The target was the 10 kDa anti-sigma factor of Enterobacteria phage T4.

Target sequence: MNKNIDTVREIITVASILIKFSREDIVENRANFIAFLNEIGVTHEGRKLNQNSFRKIVSELTQEDKKTLIDEFNEGFEGVYRYLEMYTNK

Starting nanobody binder, numbered sequentially along the chain: EVQLVESGGGVVQPGGSLRLSCAASGFTISRYIMYWYRQAAGIERELIATIFKSGYTLYVDSVKGRFTISRDNSENTMYLQMNSLRAEDTGLYYCARELGRNPSSFYWGQGTLVTVSS

Folding the sequences together gives this model.
């Protein structure tokens, strides 16, 4: 439960860093983004991410977890809500 | 208490080099994403480089190939090696750590001044 939100927090943090470095092209493609996350060593429960685990981790966030993440990324990251929608609604 | 202390700034001629240090206390530096920012007079702070927990690094185009982040985990210190310095690199250099659960907010050092002039 808490582990999923922690992993998603890291995923969103990396996405916002990539945006700051003008690499939104990586974030917009799920396969490329997962590959980048694995390249920099992001894991979930000690395992590398793949399409299925990425989708599952994001889809299992509760509405409370989503609200927490949106509040944490508030101010300065207008795109955080869009990223969460992209990751959680599909 | 989380503290970041930058050092190593100074006056250097164009084409010269400096190595900045960011000594961290109150946390283990390798457990966080760390950043270098700089601020020229009259301009907002700009992000120039980051180092991920794994050691993977990213740089903005204006410094890529000239600046290198490194860290020494035994000294709990991050470095910025700056080579081929240009006048436009003049500014106050800050290291930063994210606040953890709020990646839009950072702990900042007080900065170290780099002046590149003829």
């Amino acid at each position: 439960m808490n582990k999923n939100i922690d992993t998603v927090r890291e995923i969103i943090t990396v996405a916002s860093i990539l945006i700051k470095f003008s690499r939104e092209d990586i974030v917009e493609n799920r396969a490329n983004f997962i590959a980048f996350l694995n390249e920099i060593g992001v894991t979930h429960e000690g395992r590398k991410l793949n399409q299925n685990s990425f989708r599952k981790i994001v889809s299992e966030l509760t509405q409370e977890d989503k609200k927490t993440l949106i509040d944490e990324f508030n101010e300065g990251f207008e795109g955080v809500y869009r990223y969460l929608e992209m990751y959680t609604n599909k | 208490e989380v503290q970041l202390v930058e050092s190593g700034g100074g006056v250097v001629q164009p084409g010269g080099s400096l190595r900045l240090s960011c000594a961290a206390s109150g946390f283990t530096i390798s457990r966080y994403i760390m950043y270098w920012y700089r601020q020229a007079a009259g301009i907002e702070r700009e992000l120039i480089a980051t180092i991920f927990k794994s050691g993977y690094t990213l740089y903005v185009d204006s410094v890529k190939g000239r600046f290198t982040i490194s860290r020494d985990n035994s000294e709990n210190t991050m470095y910025l090696q700056m080579n081929s310095l240009r006048a436009e690199d003049t500014g106050l250099y800050y290291c930063a750590r994210e606040l953890g659960r709020n990646p839009s907010s950072f702990y900042w050092g007080q900065g170290t001044l780099v002046t590149v002039s003829s």

All structures and binding outcomes described here were computed rather than measured.

Predicted binding to the target under K53Y+L58W was severely impaired relative to the starting design. In the binder's CDR2, Lys53 had formed a salt bridge with target Glu10, and Leu58 had rested against target Phe21. The mutant could not be placed reliably on the target, so the effects of the lost charge and the added bulk remained unresolved.

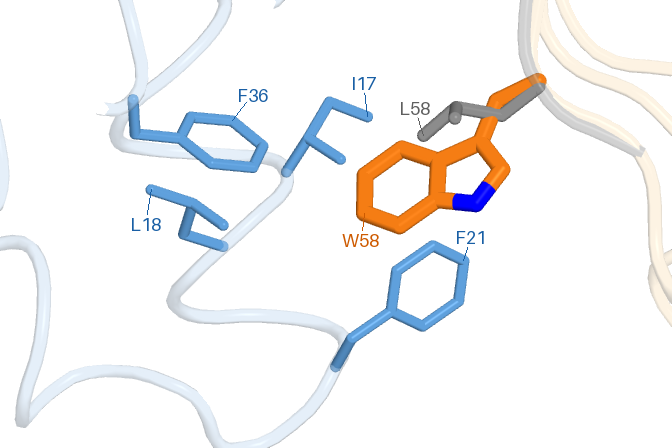
L58W near target Ile17, Leu18, Phe21 and Phe36, with the previous binder superimposed on the new pose (old side chain gray, new orange, target residues blue). These views use one predicted model apiece and draw its polar contacts as dashes; a bond that most other predictions lack is treated as absent in the text.

With S54T+L99R, predicted binding improved slightly, and this mutant became the current lead. Binder Thr54 in CDR2 kept the serine's hydrogen bond to the backbone of target Ile40 and also packed against that residue, plausibly through its extra methyl group. Binder Phe52 gained contact with target Phe36. Neither leucine nor arginine at CDR3 position 99 engaged the target consistently.

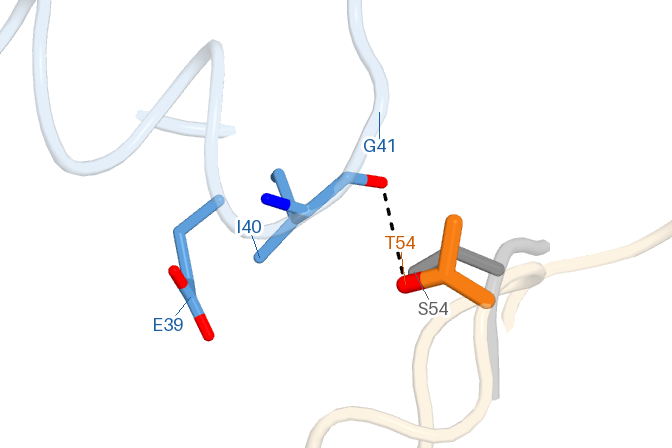
S54T beside target Glu39, Ile40 and Gly41.

When F52H+R101K was introduced, binding was expected to be far poorer than in the current lead. Binder Phe52 had packed against target Ile17, Phe36 and Ile40, whereas histidine only grazed the surface. In CDR3, Lys101 contacted target Arg9, Glu72 and Phe73, but binder Pro103 lost target Phe73. A smaller, polar ring probably suited the hydrophobic patch poorly, although neither mutation was tested alone.

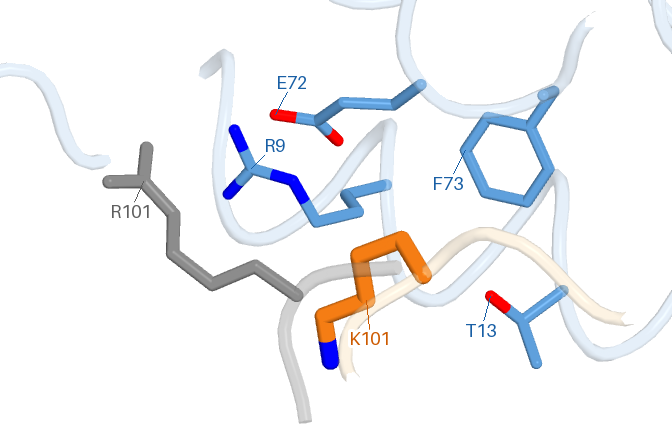
R101K with target Arg9, Thr13, Glu72 and Phe73.

Modelled binding under T50W+F52M was greatly impaired. In the current lead, CDR2 residue Thr50 lay against target Phe21, and Phe52 covered the adjoining hydrophobic patch. No dependable pose emerged for the mutant. Crowding by tryptophan and loss of the phenyl ring were both possible causes.

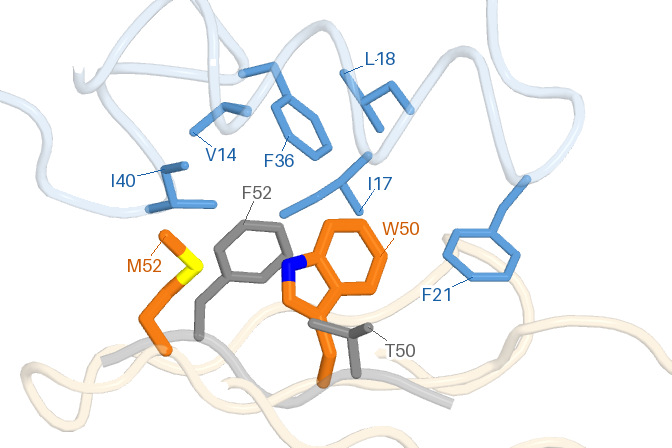
T50W+F52M among target Val14, Ile17, Leu18, Phe21, Phe36 and Ile40.

With T50I+Y56W+N102W, predicted binding deteriorated sharply. Binder Ile50 added target Ile17, Trp56 retained the tyrosine's contacts with target Phe36, Glu39 and Ile40, and Trp102 in CDR3 reached target Arg9, Glu72 and Phe73. However, the binder shifted, and its Ile33, Phe52 and Pro103 lost target Ile17, Phe36 and Phe73, respectively. The larger side chains may have gained their contacts at the expense of the established fit.

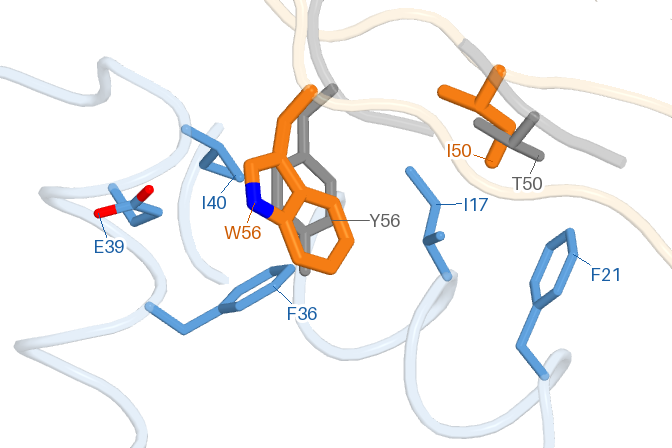
T50I+Y56W with target Ile17, Phe21, Phe36, Glu39 and Ile40.

When K53R+R99Y was made, binding was predicted to be comparable, and the current lead was kept. Binder Arg53 formed a salt bridge with target Glu10, which Lys53 had only brushed in this background, while position 99 still had no stable partner. The added ion pair brought no evident benefit.

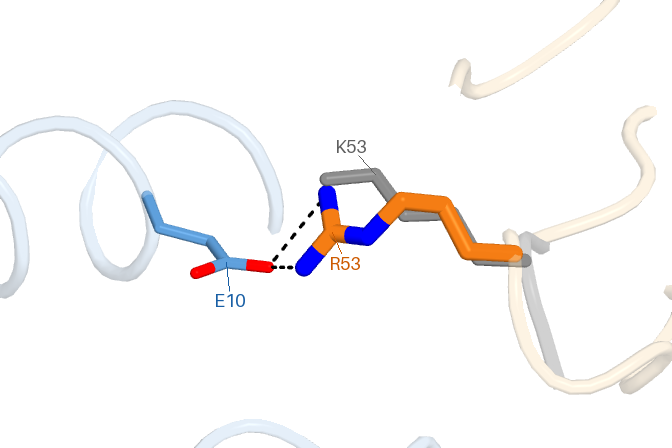
K53R beside target Glu10.

Computed binding under Y56V was slightly improved, making this mutant the current lead. Valine at this CDR2 position touched the same target residues as tyrosine, namely Phe36, Glu39 and Ile40, and binder Thr54 gained a hydrogen bond to the backbone of target Glu39. The compact side chain may have let the loop settle more closely.

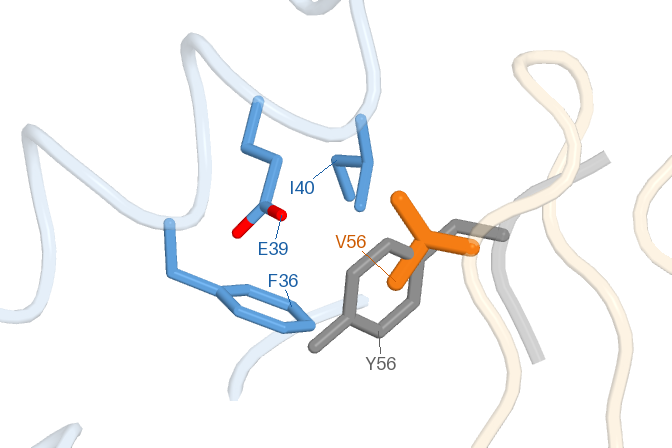
Y56V with target Phe36, Glu39 and Ile40.

With F52E+V56M+P103I, predicted binding fell far below that of the current lead. Binder Phe52 and Val56 had shared target Phe36 and Ile40, and Pro103 had rested on target Phe73. The mutant's placement was too uncertain to assign contacts. A carboxylate facing a hydrophobic patch was a likely liability, given the cost of stripping water from a charge, but the other mutations could have contributed.

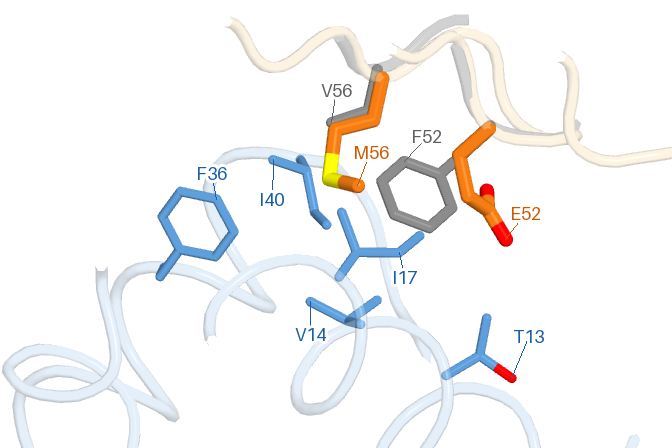
F52E+V56M near target Thr13, Val14, Ile17, Phe36 and Ile40, with the previous binder superimposed on the new pose.

When T54G+V56Y+E98I was introduced, binding was expected to be poorer. Binder Gly54 lost the hydrogen bond to target Glu39 and scarcely reached Ile40, and binder Tyr56 lacked the valine's contact with target Glu39. CDR3 position 98 remained marginal to target Thr13. New packing elsewhere, including binder Leu58 against target Leu18, apparently did not offset the looser hold around position 54.

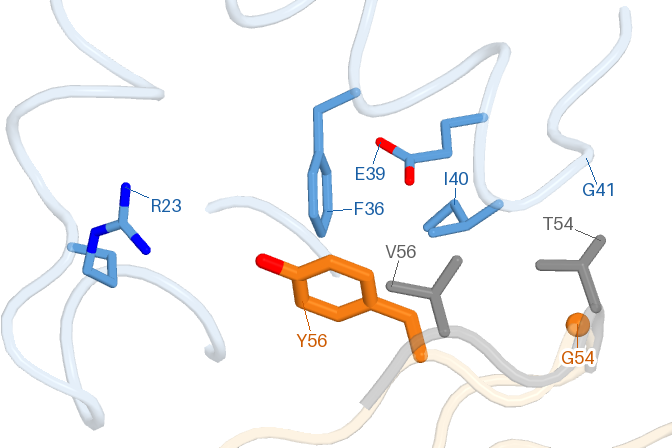
T54G+V56Y with target Arg23, Phe36, Glu39, Ile40 and Gly41.

Predicted binding under S104Y was preserved, leaving the current lead unchanged. Ser104 in CDR3 had only skimmed target Phe77, whereas tyrosine packed against target Glu72 and Phe73 and hydrogen-bonded to the latter's backbone. The contacts did not explain the absence of a gain.

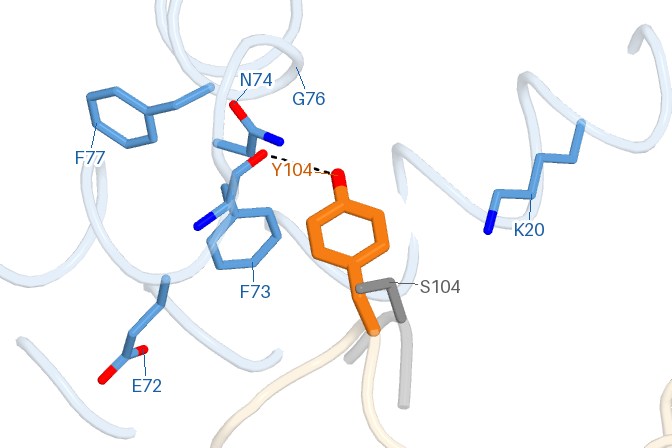
S104Y among target Lys20, Glu72, Phe73, Asn74, Gly76 and Phe77.

With K53R+V56Y, modelled binding deteriorated against the current lead. Binder Arg53 kept the salt bridge to target Glu10 and added a hydrogen bond to the backbone of target Gly41, while Tyr56 retained the valine's partners. These contacts did not account for the decline, although restoring tyrosine may have undone the earlier benefit of valine.

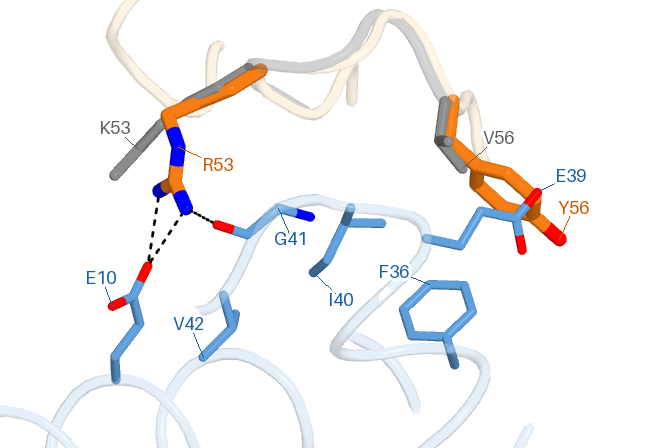
K53R+V56Y with target Glu10, Phe36 and Glu39 through Val42.

When R31S+S104G was made, binding was predicted to be similar, and neither mutation was retained. CDR1 position 31 had no persistent target contact before or after, and binder position 104 traded a glancing contact with target Phe77 for one with Glu75. Both original side chains appeared dispensable.

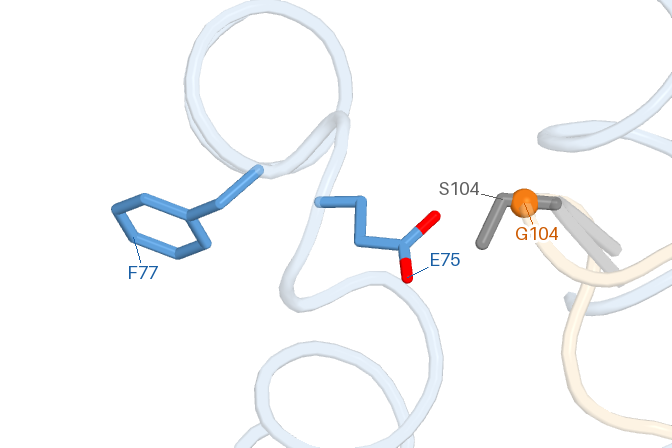
S104G near target Glu75 and Phe77.

Computed binding under T50L+T54N+P103I was severely impaired. Binder Leu50 added target Ile17, Asn54 reproduced the threonine's contacts, and Ile103 lay against target Glu72 instead of Phe73. Binder Val56 lost target Phe36 and Glu39. The loss of packing in both loops may have outweighed the move of binder Arg101 from the like-charged target Arg9 to a hydrogen bond with target Ser16.

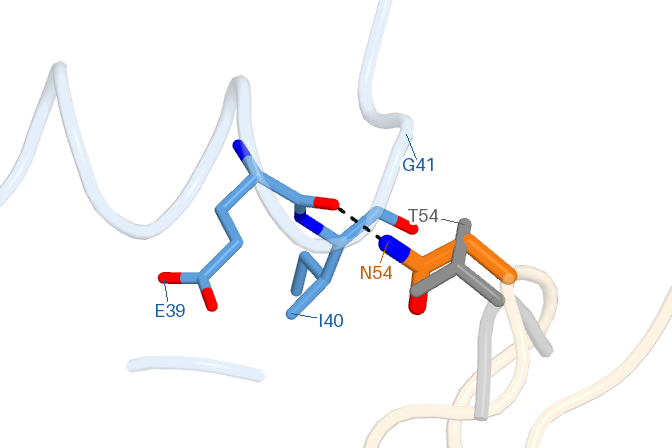
T54N beside target Glu39, Ile40 and Gly41.

With V56I+N102R+S104Y, predicted binding improved slightly, and all three mutations entered the current lead. Binder Ile56 held target Phe36 and Ile40 but not Glu39, and Arg102 lightly touched the acidic target residues Asp71 and Glu72. Binder Tyr104 packed against target Lys20, Phe73, Gly76 and Phe77, hydrogen-bonding to target Ser16 and the Gly76 backbone. Because S104Y alone had been neutral, the gain probably required at least one of its companions.

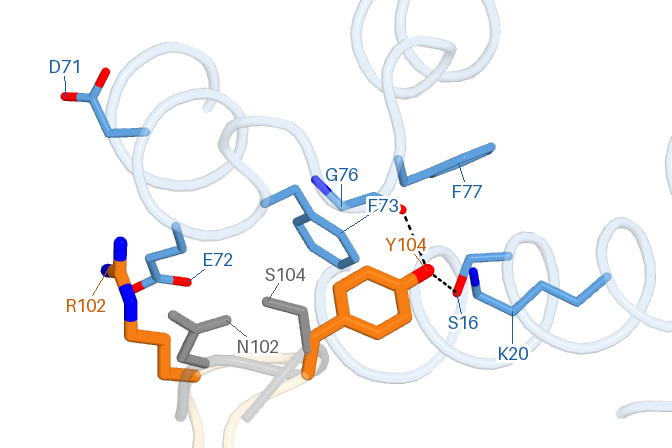
N102R+S104Y with target Ser16, Lys20, Asp71, Glu72, Phe73, Gly76 and Phe77.

When I56Y was introduced, binding was expected to be comparable, and isoleucine was kept. Binder Tyr56 added target Glu39, and Arg102 formed a salt bridge with target Asp71, but Tyr104 lost target Gly76 and Phe77. These changes may have cancelled, suggesting that the preference for a compact residue at position 56 depended on the background.

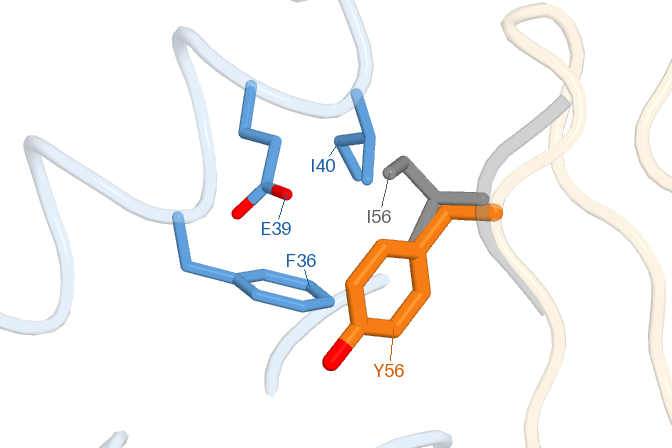
I56Y with target Phe36, Glu39 and Ile40.

Modelled binding under L58V+Y59M was preserved, and the current lead stood. In CDR2, Val58 still packed against target Phe21, which position 59 only grazed as either residue. A shorter aliphatic side chain thus seemed sufficient at position 58. Binder Thr50 gained target Ile17, while binder Lys64 approached the similarly charged target Arg23.

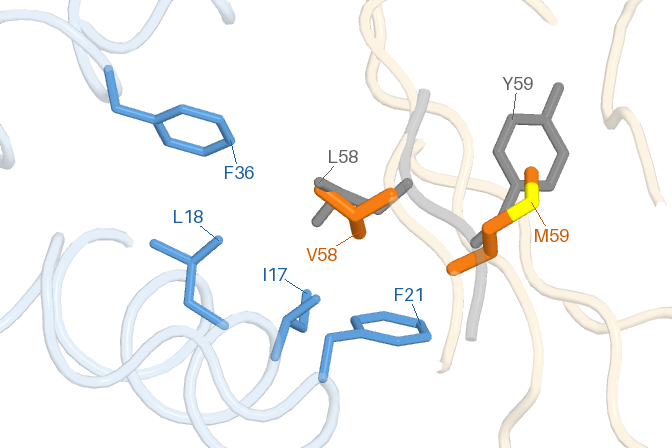
L58V+Y59M near target Ile17, Leu18, Phe21 and Phe36.

With R101K+P103M, predicted binding held steady, and the pair was not carried forward. Binder Arg101 had formed a salt bridge with target Asp6 in the current lead, whereas Lys101 lay against the positive target Arg9. Binder Met103 packed against target Ile12, Thr13 and Phe73 and made a main-chain hydrogen bond with target Glu72, but Tyr104 lost target Gly76 and Phe77. Gains and losses within CDR3 appeared to balance.

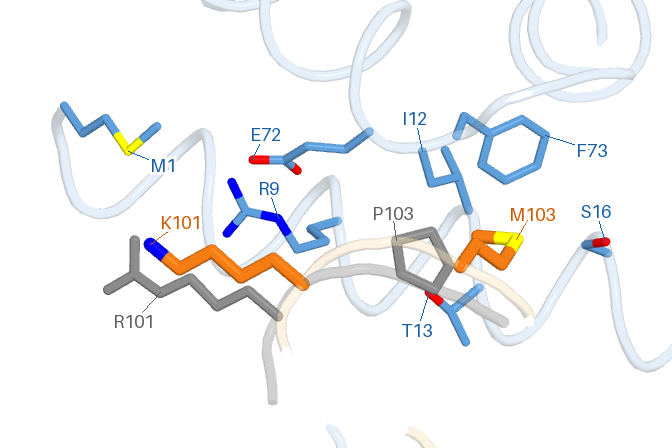
R101K+P103M with target Arg9, Ile12, Thr13, Glu72 and Phe73.

When K53Y+S105F was made, binding was predicted to be better, and this mutant became the current lead. Binder Tyr53 replaced the salt bridge to target Glu10 with a hydrogen bond and packed against target Glu10 and Gly41. Neighboring Thr54 gained hydrogen bonds to the backbone of target Ile40, although Tyr104 lost target Gly76. CDR3 position 105 had no lasting contact as either residue, making Tyr53 the likelier, though unproven, contributor. The earlier setback with K53Y+L58W may therefore have reflected the tryptophan or the different background.

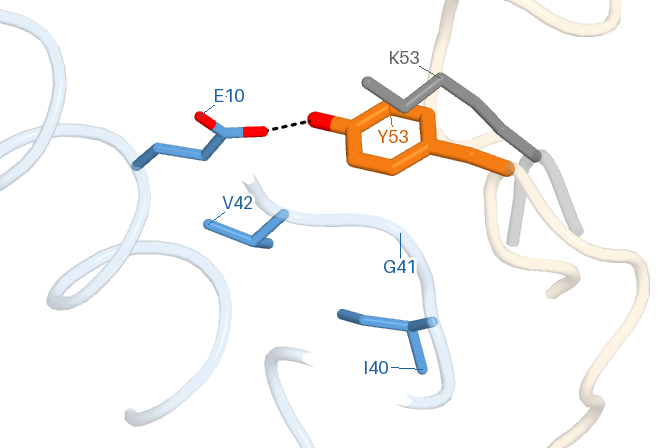
K53Y with target Glu10, Ile40, Gly41 and Val42.

This mutant was the best overall, differing from the start by K53Y+S54T+Y56I+L99R+N102R+S104Y+S105F. Its predicted binding was far better than that of the starting design, and its interface was modelled with confidence.

Final sequence: EVQLVESGGGVVQPGGSLRLSCAASGFTISRYIMYWYRQAAGIERELIATIFYTGITLYVDSVKGRFTISRDNSENTMYLQMNSLRAEDTGLYYCARERGRRPYFFYWGQGTLVTVSS

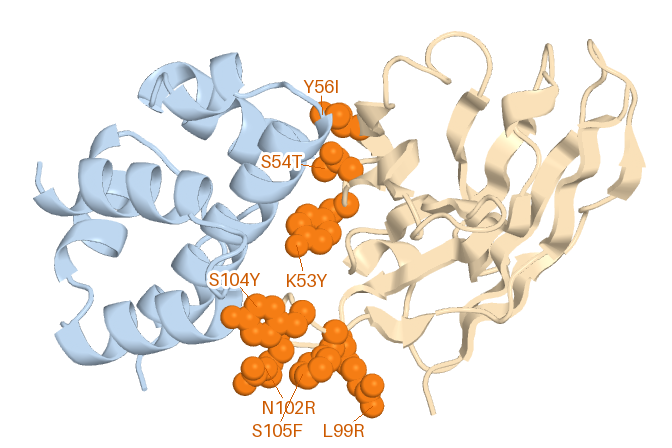
The final complex, with the target pale blue, the binder pale orange and side chains that differ from the start as orange spheres.

Overall, the predictions favored closely fitted hydrophobic cover of target Ile17, Phe21, Phe36 and Ile40. Binder Phe52 was central, supported by Ile33 and Tyr35 on target Ile17 and by Leu47, Thr50, Leu58 and Val60 on target Phe21. At the edge of this patch, they favored side chains that both packed and hydrogen-bonded: binder Tyr53 at target Glu10, and Thr54 along the backbone of target Glu39 and Ile40. Valine or isoleucine suited binder position 56, with tyrosine equivalent in one background, and leucine or valine suited position 58. In CDR3, proline or methionine at position 103 maintained contact with target Phe73, while positions 99 and 104 tolerated varied side chains.

The predictions disfavored mutants that replaced binder Phe52, enlarged Thr50, or placed glycine at position 54, tryptophan at 56 or 58, or isoleucine at 103, although each of these was tested only alongside other mutations. Added contacts alone were a poor guide to predicted binding, particularly when they came at the cost of the existing hydrophobic packing.